Target, archaemetzincin: MGNNLALIATFGVDDFTGTTLSEAVDVLKEKFHLKGEYFGNFSPPLLNARDGQFYADAMLFHLTKIKPPSAVAILGITPYDIYSDGLNFVFGVASPHYRAAVVSYARLLTPDRELFISRVRKEVTHEMGHVFGLEHCTTPGCVMNFSNSLYEVDLKSENFCDRCRKKLEETLRGLGVI

Starting antibody Fv: VH: QVQLQESGPGLVKPSETLSLTCTVSGGSISSSSSSWGWIRQPPGKGLEWIGSILFGETPFYNPSLKSRVTISVDTSKNQFSLKMNSMTAADTAVYYCARLPSPLLWPSGGNENNLKQYWGQGTLVTVSS VL: QSALTQPPSVSGAPGQRVAISCTGSSANSGDLSTVHWYQQLPRTAPKLLIYGNVIRQSGVPDRFSGSQSGTSASLVITGLQPEDEADYFCQSSDHSLGSRVFGTGTKVTVL

The predicted pose of the binder on its target:
Amino acid sequence: MGNNLALIATFGVDDFTGTTLSEAVDVLKEKFHLKGEYFGNFSPPLLNARDGQFYADAMLFHLTKIKPPSAVAILGITPYDIYSDGLNFVFGVASPHYRAAVVSYARLLTPDRELFISRVRKEVTHEMGHVFGLEHCTTPGCVMNFSNSLYEVDLKSENFCDRCRKKLEETLRGLGVI
Amino acid sequence: QVQLQESGPGLVKPSETLSLTCTVSGGSISSSSSSWGWIRQPPGKGLEWIGSILFGETPFYNPSLKSRVTISVDTSKNQFSLKMNSMTAADTAVYYCARLPSPLLWPSGGNENNLKQYWGQGTLVTVSS
Amino acid sequence: QSALTQPPSVSGAPGQRVAISCTGSSANSGDLSTVHWYQQLPRTAPKLLIYGNVIRQSGVPDRFSGSQSGTSASLVITGLQPEDEADYFCQSSDHSLGSRVFGTGTKVTVL
């Protein structure tokens, strides 16, 4: 059944890809009631690539071309640093229109394994929240808080506030996921 | 750097069709992330988004204008165009073409606060008999 | 989607605080989507000041700030300066439908 399927694609791989994929699958199940399945690895698109960074929007548009109708959403994960228009880097980019998101863990890396996992879970939760129509939130600690630094990522929780969680549940119910 | 220039008639008769062209230089109109749009401003009044096109997608139109508006792209000339049927005096305005970030994407992160937008200088279109 | 409602004008003396409201009358959900703010000087194209409700464009003074709550957004100018005299527009986007709506515009007058 395609109403609970979420695909995960990688744009490049490294030693941390396995952990990141595992945590993304867990987040999709725990926070979104979705079955995450690995789709495959793809070369990062070169459109607007610049020194040391790939263009996040190009990765997202690649996902829109390969996402089958049977998948409710598609998530791209990359070890490479990425940027988008108006920002010197992004942790991710999402589209509720396409039900697609990209997350980079390049800037989340740290020797502290538990902190790395915490950052990955927060960022996957945040971008997938946007995929299902959640906006940035100002409730203290909500995972939907806008974060423009690792410090801000580390301060928020991996959980939705009550308002965001309620909105997410309404959307997931409307899609037949729950 | 990207530059946009509107061209077309400055005077249109009532009930006729307005046809405007935006010529893009310093960049390709085929950029997959960009939204190419038309915005108008009646003299002394506010801005009204007419519609936008993302290359490879169908255009998105203002619902109040949708029935009389067509936006198209000519990649060979690096141009995009606006046609608006059944012009009336209420359509007299400055018409801008613009390249705006896509409204369909939501980026997260960063602190470089310079969201790139490119606007033409605007062209006055007067609807008069 | 209807136009966003703004006051037609606001005024203040140099150094004062002015606020410009932007109110949606959207038929969808009631919440106002992400809001951008533009400044337009006479006979020029609009210039983006604030995007994503709160993020100032590079080069925009910190006396400009934005906020959003429910169906309303606000642009605040503190320490009003003569060069702030302009028209100001809010703009909302629907990230799902790809539509854009501008506010009715506010003329700021510096006394």

The site centered on the target strand from Phe91 to Ser95, beside the His126, Glu127 and His130 of this metalloprotease's zinc-binding motif. Heavy-chain CDR-H3 lay along that strand, with other loops around it. Residues are numbered sequentially along each chain. All structures and binding effects here came from computation, not measurement.

The first variant was heavy-chain S33G, in CDR-H1, where serine hydrogen-bonded to target Tyr55 and packed against Phe61. Our calculations indicated that it was neutral toward complex formation. Glycine made little contact, but the backbone of heavy-chain Ser32 bonded to target Tyr55, perhaps compensating. The starting design remained the current lead.

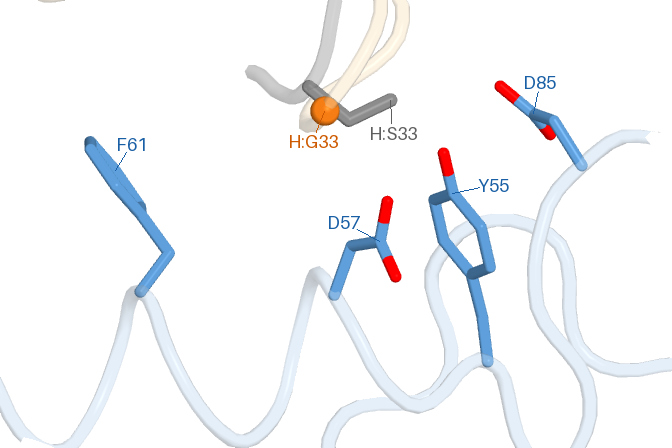
Heavy-chain S33G near target Tyr55, Asp57 and Phe61, with the old side chain gray, the new one orange and target residues blue. These views use one predicted model apiece and draw its polar contacts as dashes; a bond that most other predictions lack is treated as absent in the text.

Heavy-chain P107V replaced a CDR-H3 proline resting on target Leu87. Introducing it raised predicted affinity, and this variant became the current lead. Valine kept that contact and added target Val93, suggesting that its branched side chain better filled this hydrophobic spot.

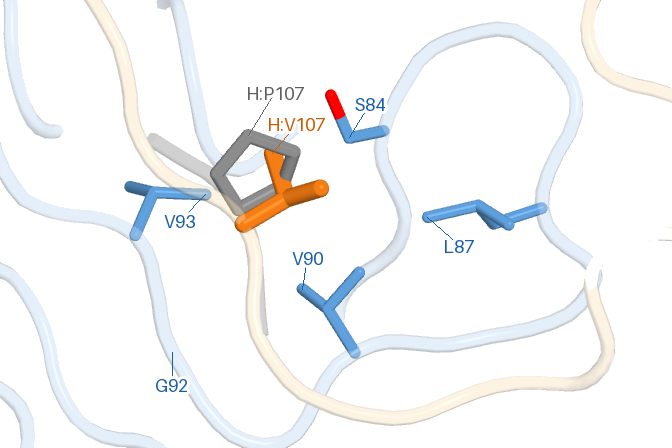
Heavy-chain P107V with target Leu87 and Val93.

Heavy-chain E112Y replaced a CDR-H3 glutamate that now had no steady contact. It was likely a wash and was not kept. Tyrosine packed against target Leu87, Phe146 and Asn148, but heavy-chain Ser34 and Arg99 lost their hydrogen bond and salt bridge to target Asp85, possibly canceling the gain.

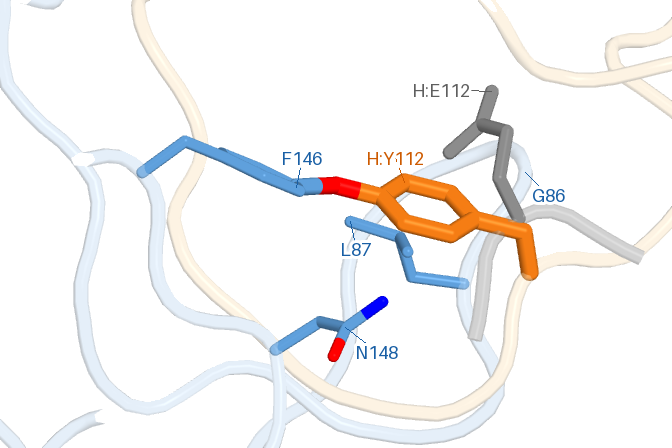
Heavy-chain E112Y with target Leu87, Phe146 and Asn148.

Heavy-chain N114S shortened a CDR-H3 residue that only grazed target Gly86. The computed verdict was inconsequential, and the change was dropped. Serine was equally peripheral, so little was apparently at stake.

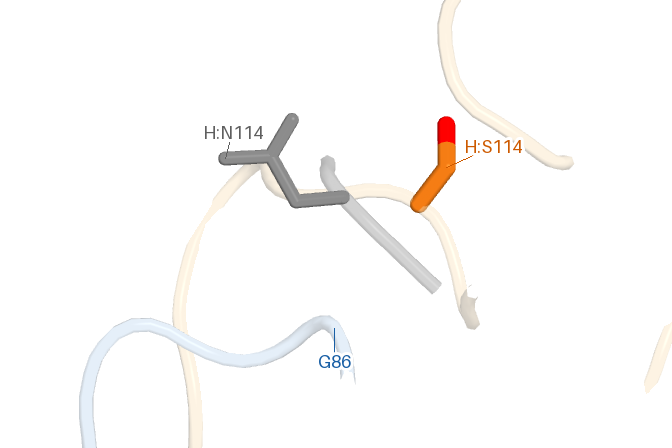
Heavy-chain N114S beside target Gly86.

Next, heavy-chain N111D was paired with light-chain H95Y. The asparagine's backbone had bonded to target Asn88, while the CDR-L3 histidine lay against target Pro96. Calculations indicated that the pair favored complex formation, making it the current lead. Both contacts persisted. Tyrosine rings often stack well on proline, but the contacts did not explain the gain, and neither change was tested alone.

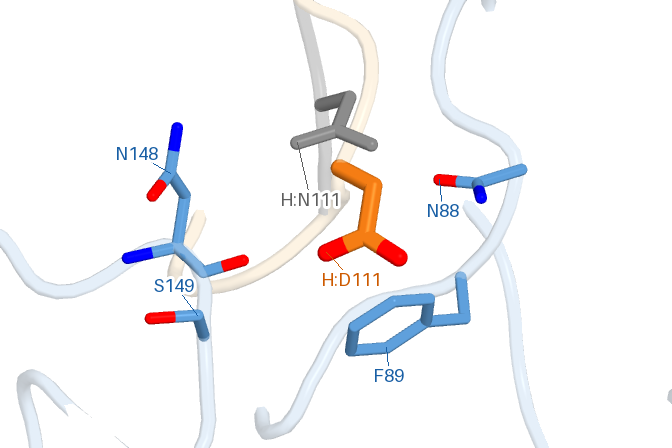
Heavy-chain N111D with target Asn88, Phe89 and Asn148.

Heavy-chain K116D and light-chain T34K replaced a lysine touching target Gly86 and a CDR-L1 threonine hydrogen-bonded twice to target Glu135. Introducing them sharply lowered predicted affinity, and both were discarded. Neither new residue made steady contact, and heavy-chain Arg99 lost its salt bridge to target Asp85. These polar losses probably mattered, though either change could have been responsible.

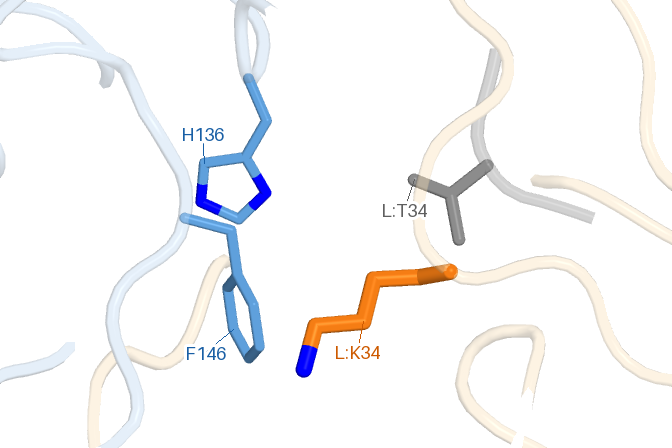
Light-chain T34K near target His136 and Phe146, with the old binder laid onto the new pose.

Heavy-chain F55P removed a CDR-H2 ring that leaned on target Phe61. The change was predicted to make little difference and was not adopted. Proline made no steady contact, suggesting that this aromatic pairing contributed little.

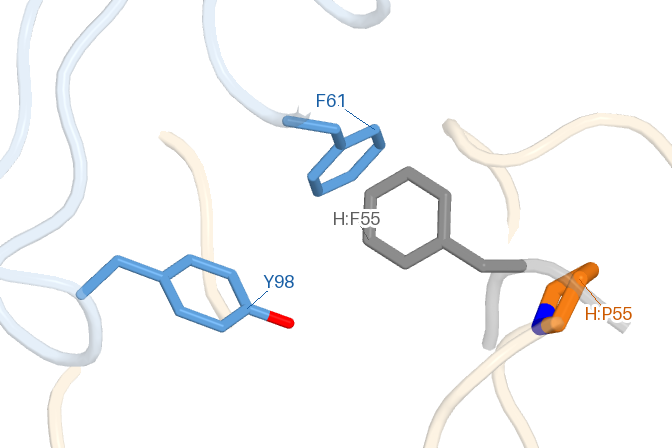
Heavy-chain F55P with target Phe61 and Tyr98.

Heavy-chain G109L came with light-chain T34N. The glycine had shared a backbone hydrogen bond with target Ser147, and the threonine held target Glu135. The computed verdict was strongly detrimental, so the current lead stood. Leucine reached target Leu87 and Phe146, but backbone bonds from heavy-chain positions 109 to 111 to target Ser147, Asn148 and Asn88 disappeared. Asparagine kept only the backbone bond to target Glu135. Crowding in CDR-H3 was one plausible cause.

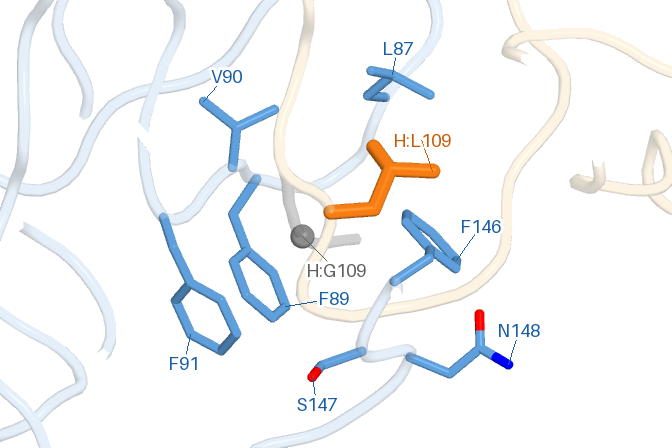
Heavy-chain G109L among target Leu87, Phe146, Ser147 and Asn148.

In heavy-chain S33T/L105G, the serine had bonded to target Tyr55 and Asp57, and the CDR-H3 leucine had packed against target Asp57 and Leu60. Calculations indicated that the pair strongly disfavored complex formation, and it was rejected. The complex could not be modeled reliably, leaving the new contacts unknown.

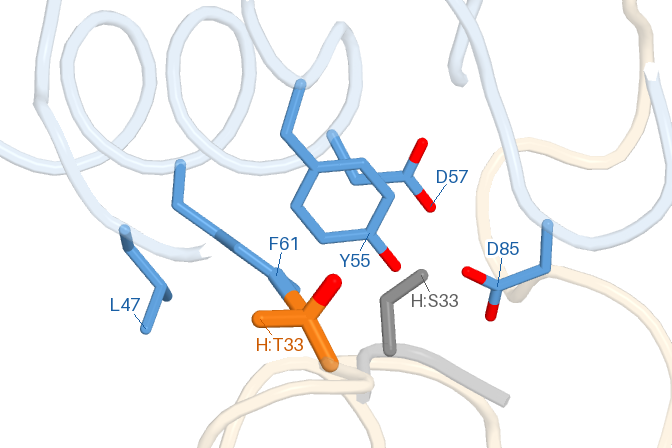
Heavy-chain S33T with target Tyr55, Asp57 and Phe61.

Heavy-chain W106Y/E112Y altered two CDR-H3 residues. Tryptophan had bonded through its backbone to target Ala94 and packed against Pro96, His130, Glu135 and His136, while glutamate merely brushed the target's Gly86 to Asn88 loop. Introducing the pair raised predicted affinity, giving a new current lead. Heavy-chain Tyr106 kept all those contacts except target His136, while heavy-chain Tyr112 and light-chain Tyr51 both packed against target Phe146. This aromatic cluster may have helped, but E112Y alone had been neutral in an earlier background, so the credit could not be divided.

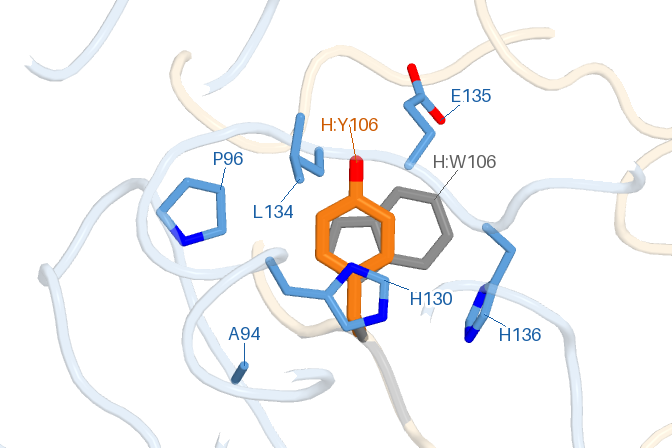
Heavy-chain W106Y with target Ala94, Pro96, His130, Glu135 and His136.

Heavy-chain L105G was then tested alone, removing the leucine that touched target Asp57, Leu60 and Ser95. It was likely a major setback and was not retained. Glycine scarcely reached the target, and heavy-chain Ser33 lost its side-chain bonds to target Tyr55 and Asp57. Leucine apparently filled space and steadied its surroundings, and its loss could also account for the S33T/L105G result.

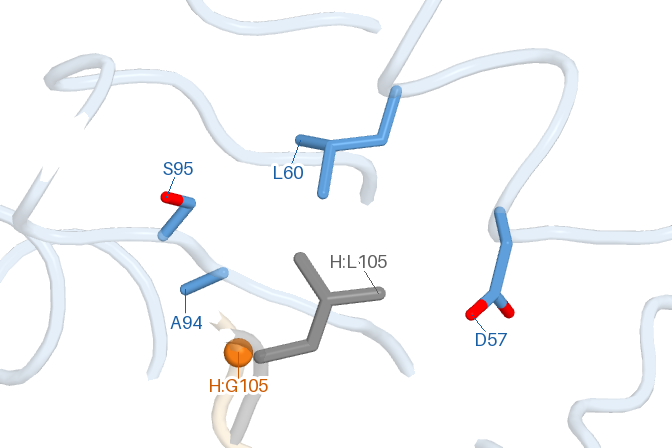
Heavy-chain L105G with target Asp57, Leu60 and Ser95.

Heavy-chain S33E and light-chain Y51D replaced the serine bonded to target Tyr55 and Asp57 and the framework tyrosine on target Phe146. The computed verdict was detrimental, and neither was kept. Glutamate touched target Leu47, Tyr55 and Phe61 without hydrogen bonding, while aspartate made no steady contact. Negative charge near target Asp57, lost aromatic packing, or both may have been responsible.

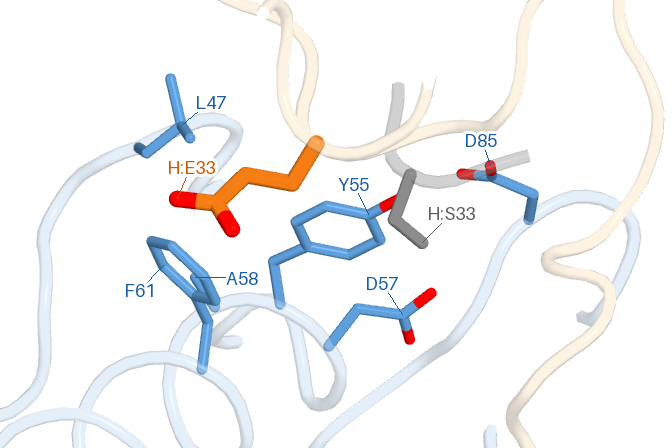
Heavy-chain S33E with target Leu47, Tyr55, Asp57 and Phe61.

Heavy-chain G110N added a side chain where glycine paired its backbone with that of target Phe89. Our calculations indicated that it disfavored complex formation, leaving the current lead in place. That bond vanished, as did the packing of heavy-chain Tyr112 on target Phe146. Glycine probably allowed a close approach that asparagine could not.

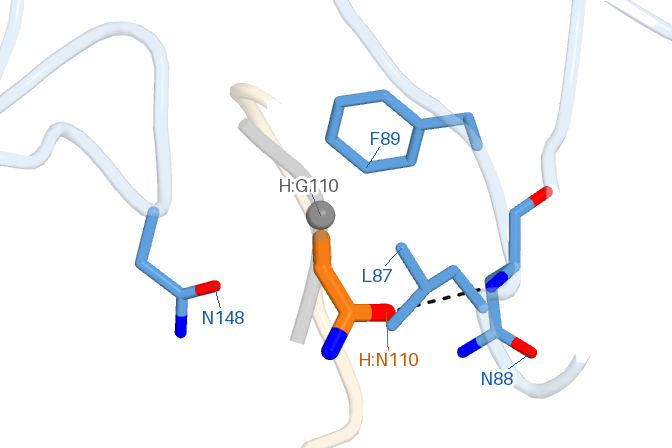
Heavy-chain G110N with target Asn88, Phe89 and Asn148.

Light-chain S96N/G98P changed a CDR-L3 serine whose backbone bonded to target His97 and a glycine with no steady contact. Introducing the pair greatly lowered predicted affinity, and it was set aside. Neither replacement engaged the target, and heavy-chain Ser33 and Ser34 also lost hydrogen bonds. Proline restricts the backbone and may have reshaped the loop, although its effect was not isolated.

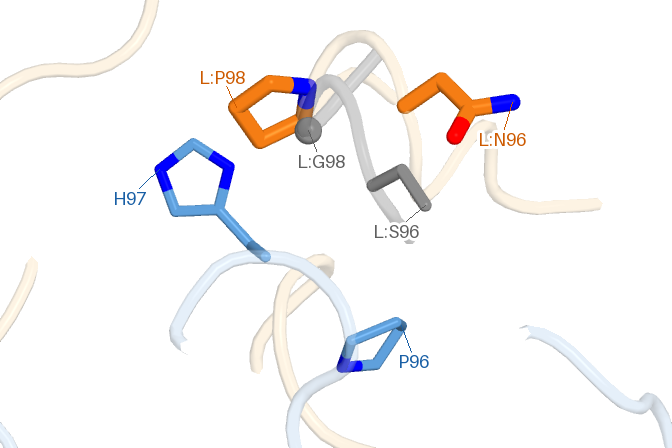
Light-chain S96N/G98P near target Pro96 and His97.

Heavy-chain Y106A removed the ring lying against target Pro96, His130 and Glu135. Modeling marked it as a large setback, and tyrosine stayed. Alanine retained the backbone bond to target Ala94 and contact with His130, but reached neither Pro96 nor Glu135. The broad ring evidently supplied packing that backbone pairing could not replace.

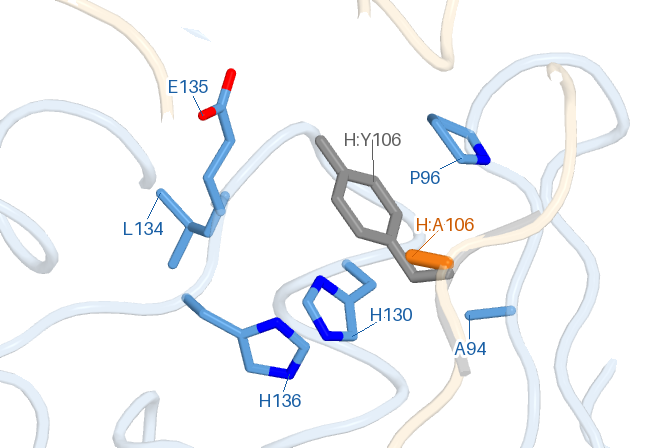
Heavy-chain Y106A with target Ala94, Pro96, His130 and Glu135.

Light-chain Y95W/S96T enlarged the residues touching target Pro96 and His97. The computed verdict was strongly detrimental, and the variant was dropped. Both contacts survived, so they offered no explanation, though the extra bulk may have fitted poorly.

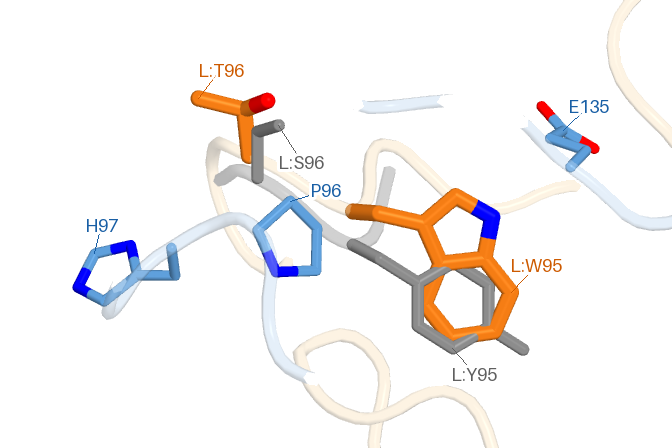
Light-chain Y95W/S96T with target Pro96, His97 and Glu135.

Heavy-chain E57M/Y106Q replaced a CDR-H2 glutamate hydrogen-bonded to target Tyr98 and the tyrosine spanning target Pro96, His130 and Glu135. Calculations indicated that the pair disfavored complex formation, and it was not adopted. Methionine made no steady contact, while glutamine, like alanine, kept only target Ala94 and His130. This fitted a preference for a ring, although the lost Tyr98 bond may have contributed.

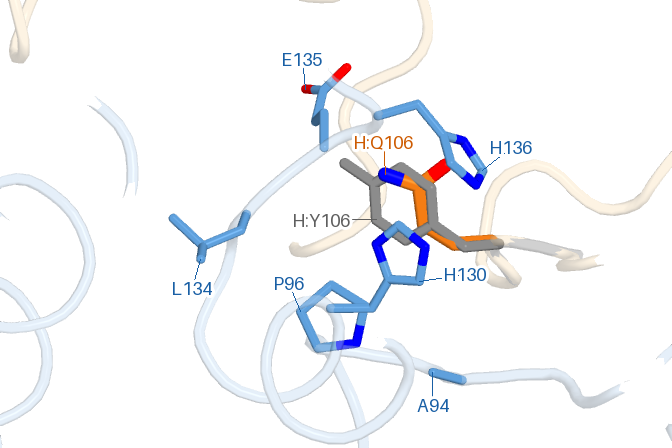
Heavy-chain Y106Q with target Ala94, Pro96, His130 and Glu135.

The best design overall carried heavy-chain W106Y/P107V/N111D/E112Y and light-chain H95Y. It was predicted to bind far better than the start, with a confidently modeled interface.

Final design: VH: QVQLQESGPGLVKPSETLSLTCTVSGGSISSSSSSWGWIRQPPGKGLEWIGSILFGETPFYNPSLKSRVTISVDTSKNQFSLKMNSMTAADTAVYYCARLPSPLLYVSGGDYNNLKQYWGQGTLVTVSS VL: QSALTQPPSVSGAPGQRVAISCTGSSANSGDLSTVHWYQQLPRTAPKLLIYGNVIRQSGVPDRFSGSQSGTSASLVITGLQPEDEADYFCQSSDYSLGSRVFGTGTKVTVL

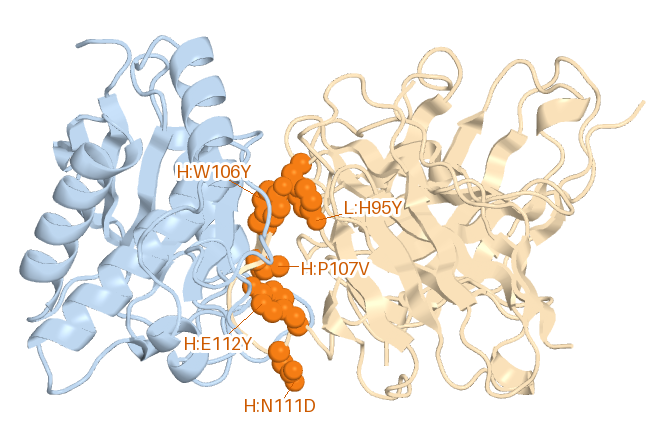
The final complex, with the target pale blue, the binder pale orange and side chains differing from the start as orange spheres.

The predictions favored a CDR-H3 that paired its backbone with target Phe89, Phe91, Gly92 and Ala94, with heavy-chain Ser108 bonding to target His126 and Glu127. On the heavy chain, they favored leucine at 105 against target Leu60, an aromatic ring at 106 against target Pro96 and His130, valine at 107 against target Leu87 and Val93, and glycine at 110 and probably 109. Heavy-chain positions 55 and 114 tolerated the changes tried, and 33 tolerated glycine.

With less certainty, since the evidence came mostly from paired changes, they favored tyrosines around target Phe146 and at light-chain 95, light-chain Thr34 bonded to target Glu135, and preserved polar contacts to target Asp85. They argued against stripping the large side chains from heavy-chain 105 or 106 or crowding the adjacent glycines, and more tentatively against adding negative charge near target Asp57 or enlarging or stiffening CDR-L3.